The target was the cytotoxic translational repressor of a toxin-antitoxin stability system from Candidatus Tagabacteria, possibly a single domain of it: MDRINKFLKSLSLSRRKEIRVLVERILKKDLINLDCKKLRGFSDIYRVRQGKIRIIFQKNIKEKNMIIVIKNRKEGTYKFSKKGP

The starting binder was an antibody Fv, numbered sequentially along each chain: VH: EVQLQESGPSLVKPSQTLSLTCSVTGDSISSKHWSWIRKFPGNKLEYMGYISHNGKPSYHPSLKSRISITRDTSKNQYYLQLNSVTTEDTATYYCASNTDEVWGAGTTVTVSS VL: DIVLTQSPATLSVTPGDSVSLSCRASQSVQFYLHWYQQKSHESPRLLIKYGFILASGIPSRFSGSGSGTDFTLSINSVETEDFGMYFCQQQYTDFDTFGGGTKLEIK

This is the structural model for those sequences.
């Protein structure tokens, strides 16, 4: 089982549905109105962002787009609600 | 919603040309790639080729010498021609959209004398 | 061509059982793999697209997982209408290829 499938299984059903919609759009090259930006230092690696979710993919004009990683935005040492106990 | 329907003869004699039509509704044939797929007796599926959004066909190498895929944008149809058929070309033929993962109902063609 | 190998060839179950069907690709297809159900004399019915995305109108007892070379279709609590043929299709290369199928039959 790959890392992306393990990550998806760790999420709530509603969160998984959001990611599935984004992934399908990326794979179909439908990037209109997505928060999509090229990663610095790469000619063909892009990031789609929605809420805490980040999807890194290789964008291709003639070939298939390829999902590289799906992850949460990395939080600091504490969760953002309040400082420590 | 995209819908596809195959039409053409159900019986073709060996050495003749098999000609099929796919009628597309719900989208313009010029916006996407459109495929021909066949299912042999015994349930084996073979991807035959496609015609691109700009009208350029691509054919599986095993069929390249005898296959032609064309379209008519004014009728929103695309076509399969398979030359010099043999009994081994007996199959159910499907048209399909590559991007919508939608298939037609299929049409069975028997090649027999 | 990318070879898709489905296993098992036949799966005999009782309604209510949960099952998993395998599709393995000879090379990576990333997420470009779809699952279909086909009953006799019918067009293929799309179940799962891109390895894990449930197609519109498909009951939630169906699910998919996998990427690259290893893919699984799962049916939680099989119902009588689920019996039939299941096959996978890759669309990573210019010319799609198909698995040989798994027949799901009543025990």
């Amino acid at each position: 089982m790959d890392r992306i499938n393990k990550f998806l299984k760790s999420l709530s059903l509603s969160r998984r549905k959001e990611i599935r919609v984004l992934v399908e759009r990326i794979l179909k090259k439908d990037l209109i109105n997505l928060d999509c930006k090229k990663l610095r230092g790469f000619s063909d690696i892009y990031r789609v962002r929605q809420g805490k979710i980040r999807i890194i993919f290789q964008k291709n004009i003639k070939e298939k787009n390829m999902i590289i990683v799906i992850k949460n935005r990395k939080e600091g040492t504490y969760k953002f609600s309040k400082k420590g106990p | 919603e995209v819908q596809l329907q195959e039409s053409g003869p159900s019986l073709v004699k060996p050495s003749q040309t098999l000609s099929l039509t796919c009628s597309v509704t719900g989208d313009s044939i010029s916006s996407k790639h459109w495929s021909w797929i066949r299912k042999f007796p015994g349930n084996k599926l073979e991807y035959m080729g496609y015609i691109s959004h700009n009208g350029k066909p691509s054919y599986h190498p095993s069929l390249k010498s005898r296959i032609s895929i064309t379209r008519d944008t004014s009728k929103n149809q695309y076509y399969l021609q398979l030359n010099s058929v043999t009994t081994e070309d007996t199959a159910t033929y499907y048209c399909a959209s590559n991007t919508d993962e939608v298939w037609g109902a299929g049409t069975t063609v028997t090649v027999s004398s | 061509d990318i070879v898709l190998t489905q296993s098992p060839a036949t799966l005999s179950v009782t309604p209510g059982d949960s099952v998993s069907l395998s599709c393995r690709a000879s090379q990576s297809v990333q997420f470009y793999l779809h699952w279909y159900q086909q009953k006799s004399h019918e067009s293929p019915r799309l179940l799962i697209k891109y390895g894990f995305i449930l197609a519109s109108g498909i009951p939630s007892r169906f699910s998919g997982s996998g990427s690259g070379t290893d893919f699984t279709l799962s049916i939680n609590s099989v119902e009588t209408e689920d019996f039939g043929m299941y096959f996978c299709q890759q669309q990573y290369t210019d010319f799609d290829t198909f698995g040989g199928g798994t027949k799901l039959e009543i025990k």

Every structure and effect on binding here is a model's best guess, and none was measured.

## Round 1: light 30

When light p.Gln30Asp went into the binder, predicted affinity fell sharply. Gln30, in CDR-L1, had rested on the target's Met66 and hydrogen-bonded to its Ile67 backbone. The variant could not be placed reliably, but a charged side chain that cannot donate a hydrogen bond may suit that strand poorly.

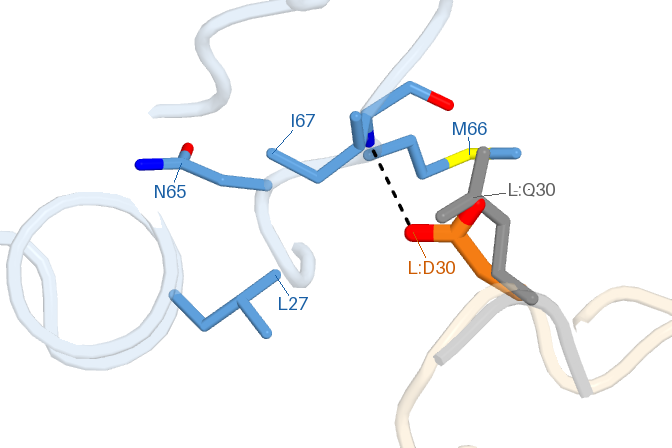
Light p.Gln30Asp beside target Met66 and Ile67, with the old side chain gray, the new one orange and target residues blue. Dashes in these pictures mark polar contacts in a single prediction; some don't hold up in repeat predictions, and the text doesn't count them.

## Round 2: light 32 and 50

With light p.Tyr32Phe + p.Tyr50Phe, the predicted hold loosened greatly, leaving no dependable pose. Tyr32 had touched target Leu27, Lys64 and Asn65 and hydrogen-bonded to the Asn65 backbone, while Tyr50, in CDR-L2, lay against target Glu24, Leu27 and Lys28. Phenylalanine lacks the hydroxyl, and either loss could have mattered.

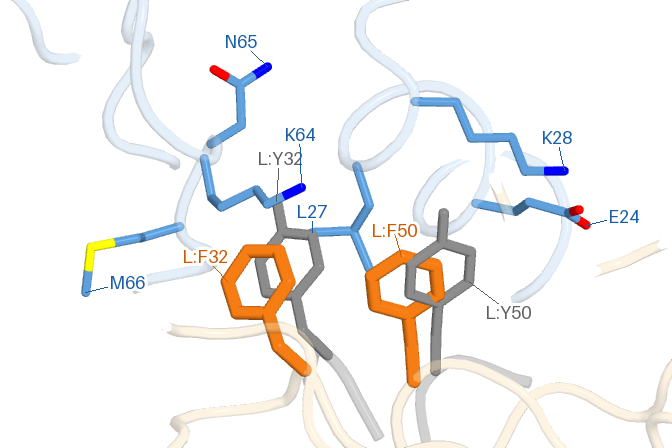
Light p.Tyr32Phe + p.Tyr50Phe overlaid on the parent pose near target Glu24, Leu27, Lys28 and Asn65.

## Round 3: light 53

For predicted binding, light p.Ile53Thr was far inferior to the parent sequence. Ile53, in CDR-L2, had packed against Arg20 and Glu24, a turn apart on a target helix. The variant's placement was uncertain, but smaller, more polar threonine presumably covered their aliphatic stems less well.

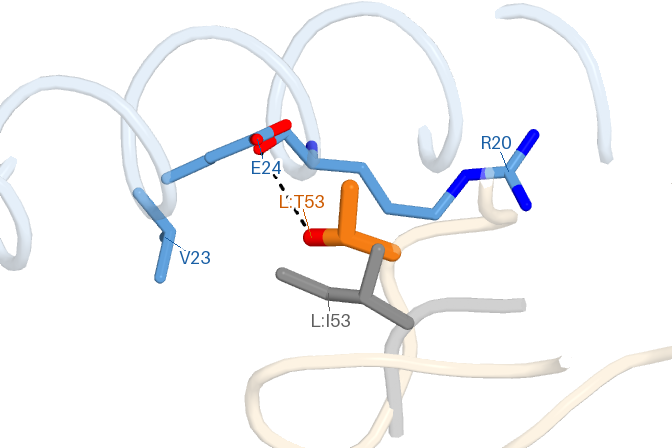
Light p.Ile53Thr near target Arg20, Val23 and Glu24.

## Round 4: light 53

Carrying light p.Ile53Asn, the binder was expected to attach much less firmly, and no convincing complex emerged. An amide might seem a natural partner for target Arg20 and Glu24, yet isoleucine's nonpolar contact apparently served better.

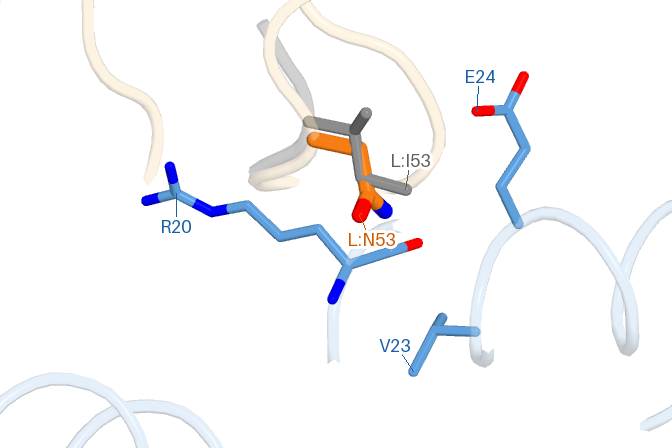
Light p.Ile53Asn overlaid on the parent pose near target Arg20 and Glu24.

## Round 5: light 32 and 53

The light p.Tyr32Leu + p.Ile53Leu variant was predicted to associate far less readily, with no trustworthy pose. Leucine at 32 gave up the ring and hydroxyl that had met target Leu27, Lys64 and Asn65. At 53 it stayed hydrophobic but moved the branch point. The two effects could not be separated.

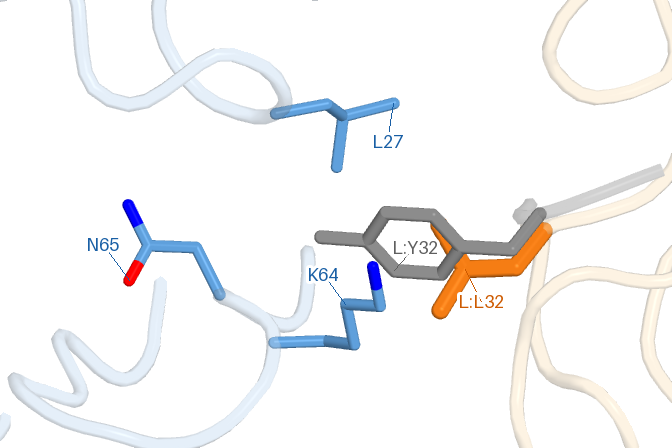
Light p.Tyr32Leu overlaid on the parent pose near target Leu27, Lys64 and Asn65.

## Round 6: light 53

Putting in light p.Ile53Phe lowered predicted affinity steeply and left the binding mode unresolved. Hydrophobicity alone was evidently not enough against target Arg20 and Glu24. Taken with threonine and asparagine, this suggested that isoleucine's size and shape mattered too.

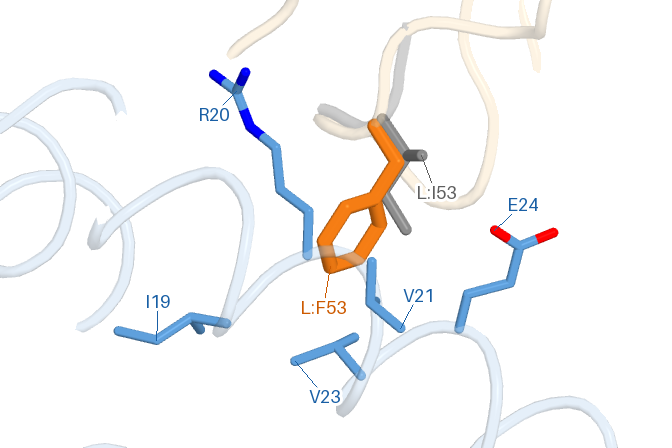
Light p.Ile53Phe overlaid on the parent pose near target Arg20, Val23 and Glu24.

## Round 7: heavy 101 and light 31

With heavy p.Glu101Asp + light p.Phe31Ser, the modelled grip weakened drastically, and the binder found no clear position. Heavy Glu101, in CDR-H3, had formed a salt bridge with target Lys28, and light Phe31 had covered target Ile4 and Ile67. The shorter acid may have fallen short, or serine may have left that hydrophobic patch bare.

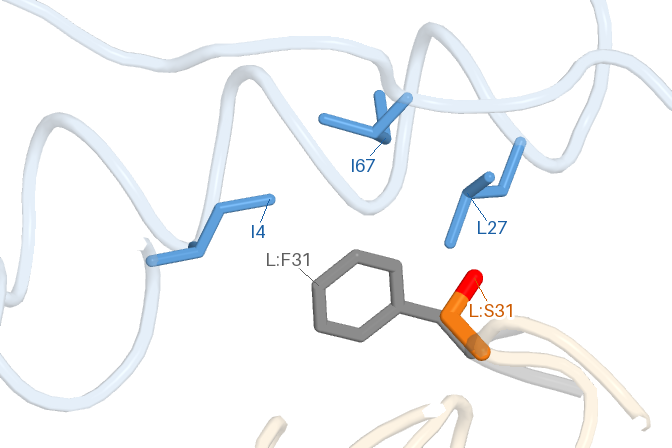
Light p.Phe31Ser overlaid on the parent pose near target Ile4, Leu27 and Ile67.

## Round 8: light 50

On its own, light p.Tyr50Phe made a much poorer predicted binder than the parent sequence, without a credible pose. Tyr50 had shown only packing against target Glu24, Leu27 and Lys28, so its contacts did not explain the drop. Perhaps the hydroxyl suited those charged surroundings.

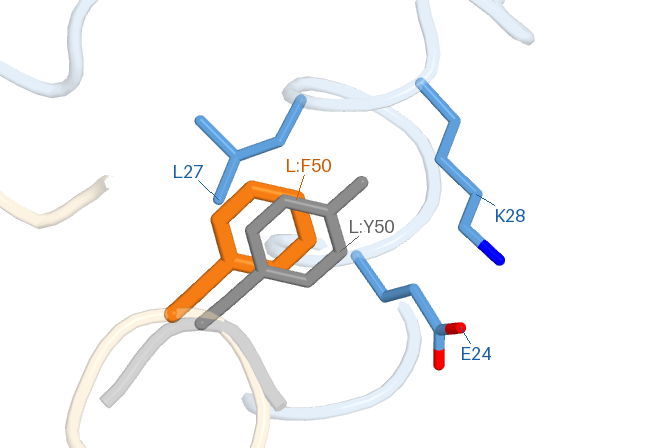
Light p.Tyr50Phe overlaid on the parent pose near target Glu24, Leu27 and Lys28.

## Round 9: heavy 101 and light 53

Bearing heavy p.Glu101Phe + light p.Ile53Lys, the binder was predicted to attach far more weakly and could not be docked with confidence. Phenylalanine could not form the salt bridge to target Lys28, and lysine brought positive charge near target Arg20 as well as Glu24. Either might have been responsible.

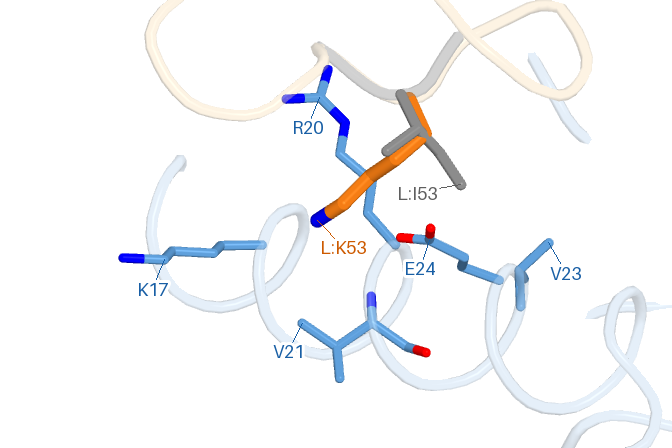
Light p.Ile53Lys overlaid on the parent pose near target Lys17, Arg20 and Glu24.

## Round 10: light 31 and 94

The light p.Phe31Leu + p.Asp94Arg variant was predicted to associate far more readily, and became the parent sequence. Where Phe31 had touched target Ile4 and Ile67, Leu31 met Leu27 and Ile67, perhaps fitting that aliphatic patch better. Position 94, in CDR-L3, made no lasting target contact before or after. Its charge reversal could still have acted indirectly, so neither mutation could take sole credit.

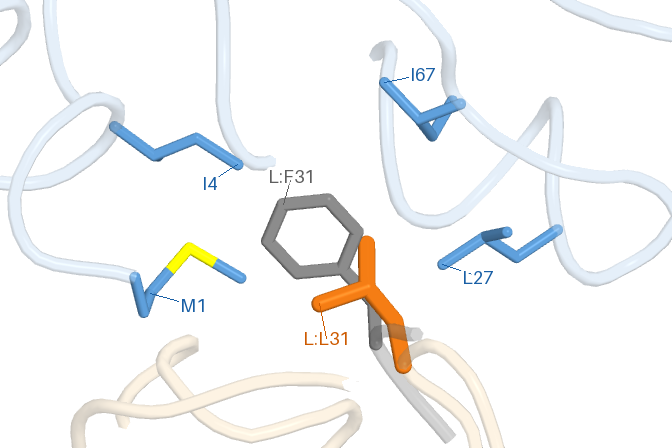
Light p.Phe31Leu among target Ile4, Leu27 and Ile67.

## Round 11: light 49 and 92

When light p.Lys49Arg + p.Tyr92Asp was introduced, computed affinity dropped heavily and the pose became unreliable. Framework Lys49 had formed a salt bridge with target Glu24, close to target Lys28, and bulkier arginine may have fitted badly there. Aspartate at 92, in CDR-L3, offered target Lys64 an opposite charge but removed the ring that had lain against it.

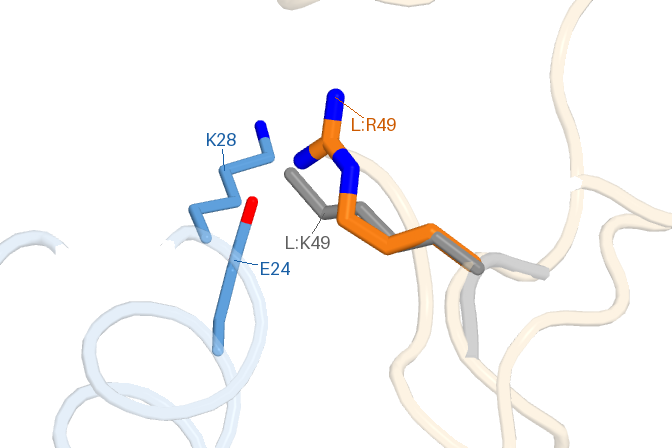
Light p.Lys49Arg overlaid on the parent pose near target Glu24 and Lys28.

## Round 12: light 54

With light p.Leu54Pro, the predicted hold tightened, and the mutation was carried forward. Leu54 had made no consistent target contact, whereas Pro54 packed against target Arg20. Proline also restricts the backbone, which may have steadied CDR-L2 against the helix.

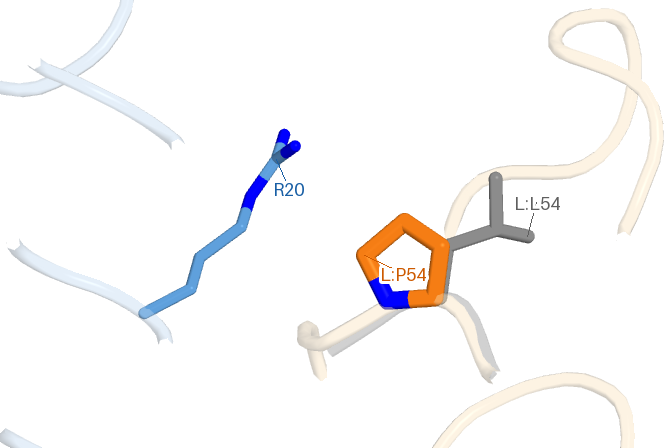
Light p.Leu54Pro beside target Arg20.

## Round 13: light 30 and 92

In predicted binding, light p.Gln30Asn + p.Tyr92Phe surpassed the parent sequence and replaced it. Gln30 had by then only packed on target Met66. Asn30 kept that contact and recovered the hydrogen bond to the target's Ile67 backbone, while Phe92 retained target Lys64 and added Met66. Elsewhere, light Phe52 gained contact with target Arg20, and light Gly64 lost a backbone hydrogen bond to target Asn5. Both mutations plausibly improved the fit along the strand, though neither was tested alone.

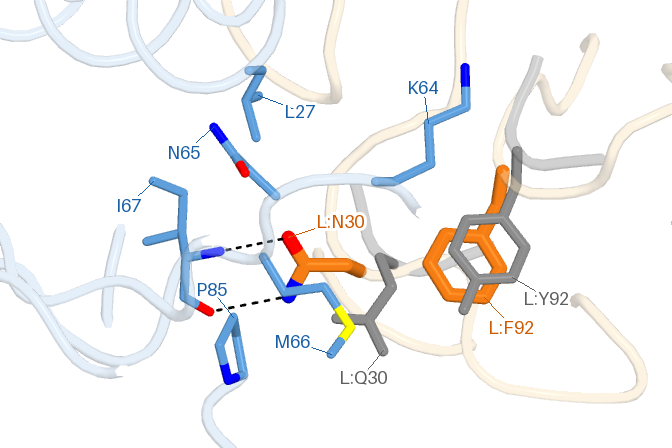
Light p.Gln30Asn + p.Tyr92Phe near target Lys64, Met66 and Ile67.

## Round 14: light 30 and 54

Carrying light p.Asn30Tyr + p.Pro54Val, the binder was expected to attach much less firmly. Tyr30 kept asparagine's contacts and added packing on target Ile67, but light Leu31 lost target Ile4 and Ile67, and light Tyr32 stopped packing on target Asn65. Val54 gave up proline's contact with target Arg20. The large ring may have displaced its neighbors, although losing proline could also account for the drop.

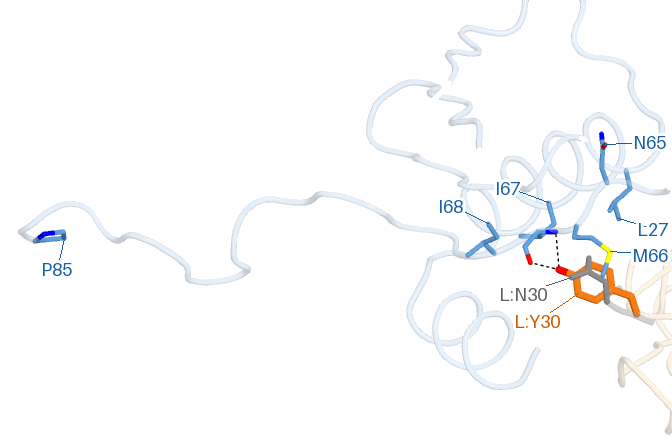
Light p.Asn30Tyr near target Asn65, Met66 and Ile67.

## Round 15: light 32 and 50

Tried again on the current parent sequence, light p.Tyr32Phe + p.Tyr50Phe was predicted to associate less readily and was not kept. This time the contacts could be read. Phe50 retained target Glu24, Leu27 and Lys28. Phe32 still touched target Leu27 and Lys64, but lost the Asn65 packing and both hydrogen bonds, to the Leu27 and Asn65 backbones. That implicated the Tyr32 hydroxyl, though round 8 cautioned against excusing position 50.

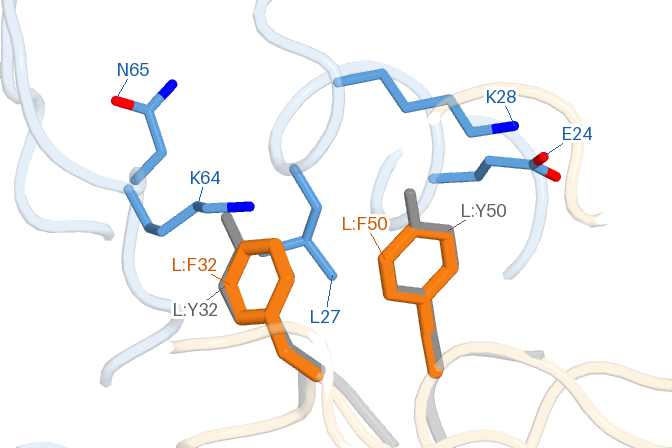
Light p.Tyr32Phe + p.Tyr50Phe near target Glu24, Leu27, Lys28, Lys64 and Asn65.

## The final design

The best design came from round 13. It carried light p.Gln30Asn + p.Phe31Leu + p.Leu54Pro + p.Tyr92Phe + p.Asp94Arg and was predicted to bind far better than the start, with a confidently modelled interface: VH: EVQLQESGPSLVKPSQTLSLTCSVTGDSISSKHWSWIRKFPGNKLEYMGYISHNGKPSYHPSLKSRISITRDTSKNQYYLQLNSVTTEDTATYYCASNTDEVWGAGTTVTVSS VL: DIVLTQSPATLSVTPGDSVSLSCRASQSVNLYLHWYQQKSHESPRLLIKYGFIPASGIPSRFSGSGSGTDFTLSINSVETEDFGMYFCQQQFTRFDTFGGGTKLEIK

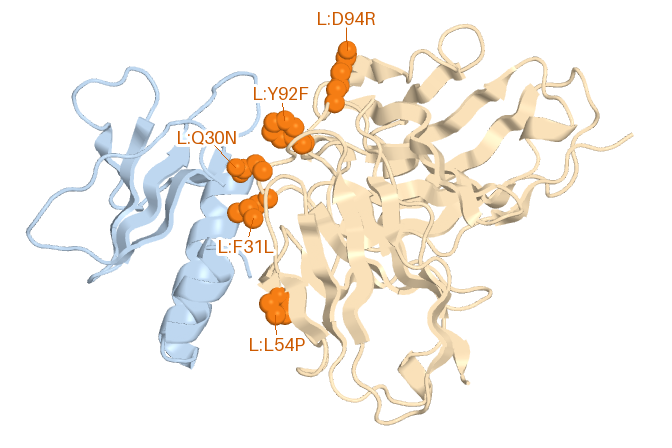
The final complex, with the target pale blue, the binder pale orange and side chains that differ from the start as orange spheres.

## What the target wanted

The light chain carried most of the modelled interface. Along the target's Lys64 to Ile67 stretch, the predictions favored a small neutral amide at light 30, tyrosine with its hydroxyl at 32 and phenylalanine at 92. Leucine at light 31, which arrived together with Arg94, covered target Ile4, Leu27 and Ile67.

Against the target's Arg20 to Lys28 helix, they favored light Tyr50, Ile53 and Pro54, alongside the untested light Phe52. The best design also kept two salt bridges, light Lys49 to target Glu24 and heavy Glu101 to target Lys28.

The predictions argued most directly against aspartate at light 30, phenylalanine at 50, and polar or aromatic replacements at 53. Changing Tyr32, Pro54 or either salt-bridge residue, or putting tyrosine at 30, serine at 31 or aspartate at 92, also fared poorly, though only ever in combination.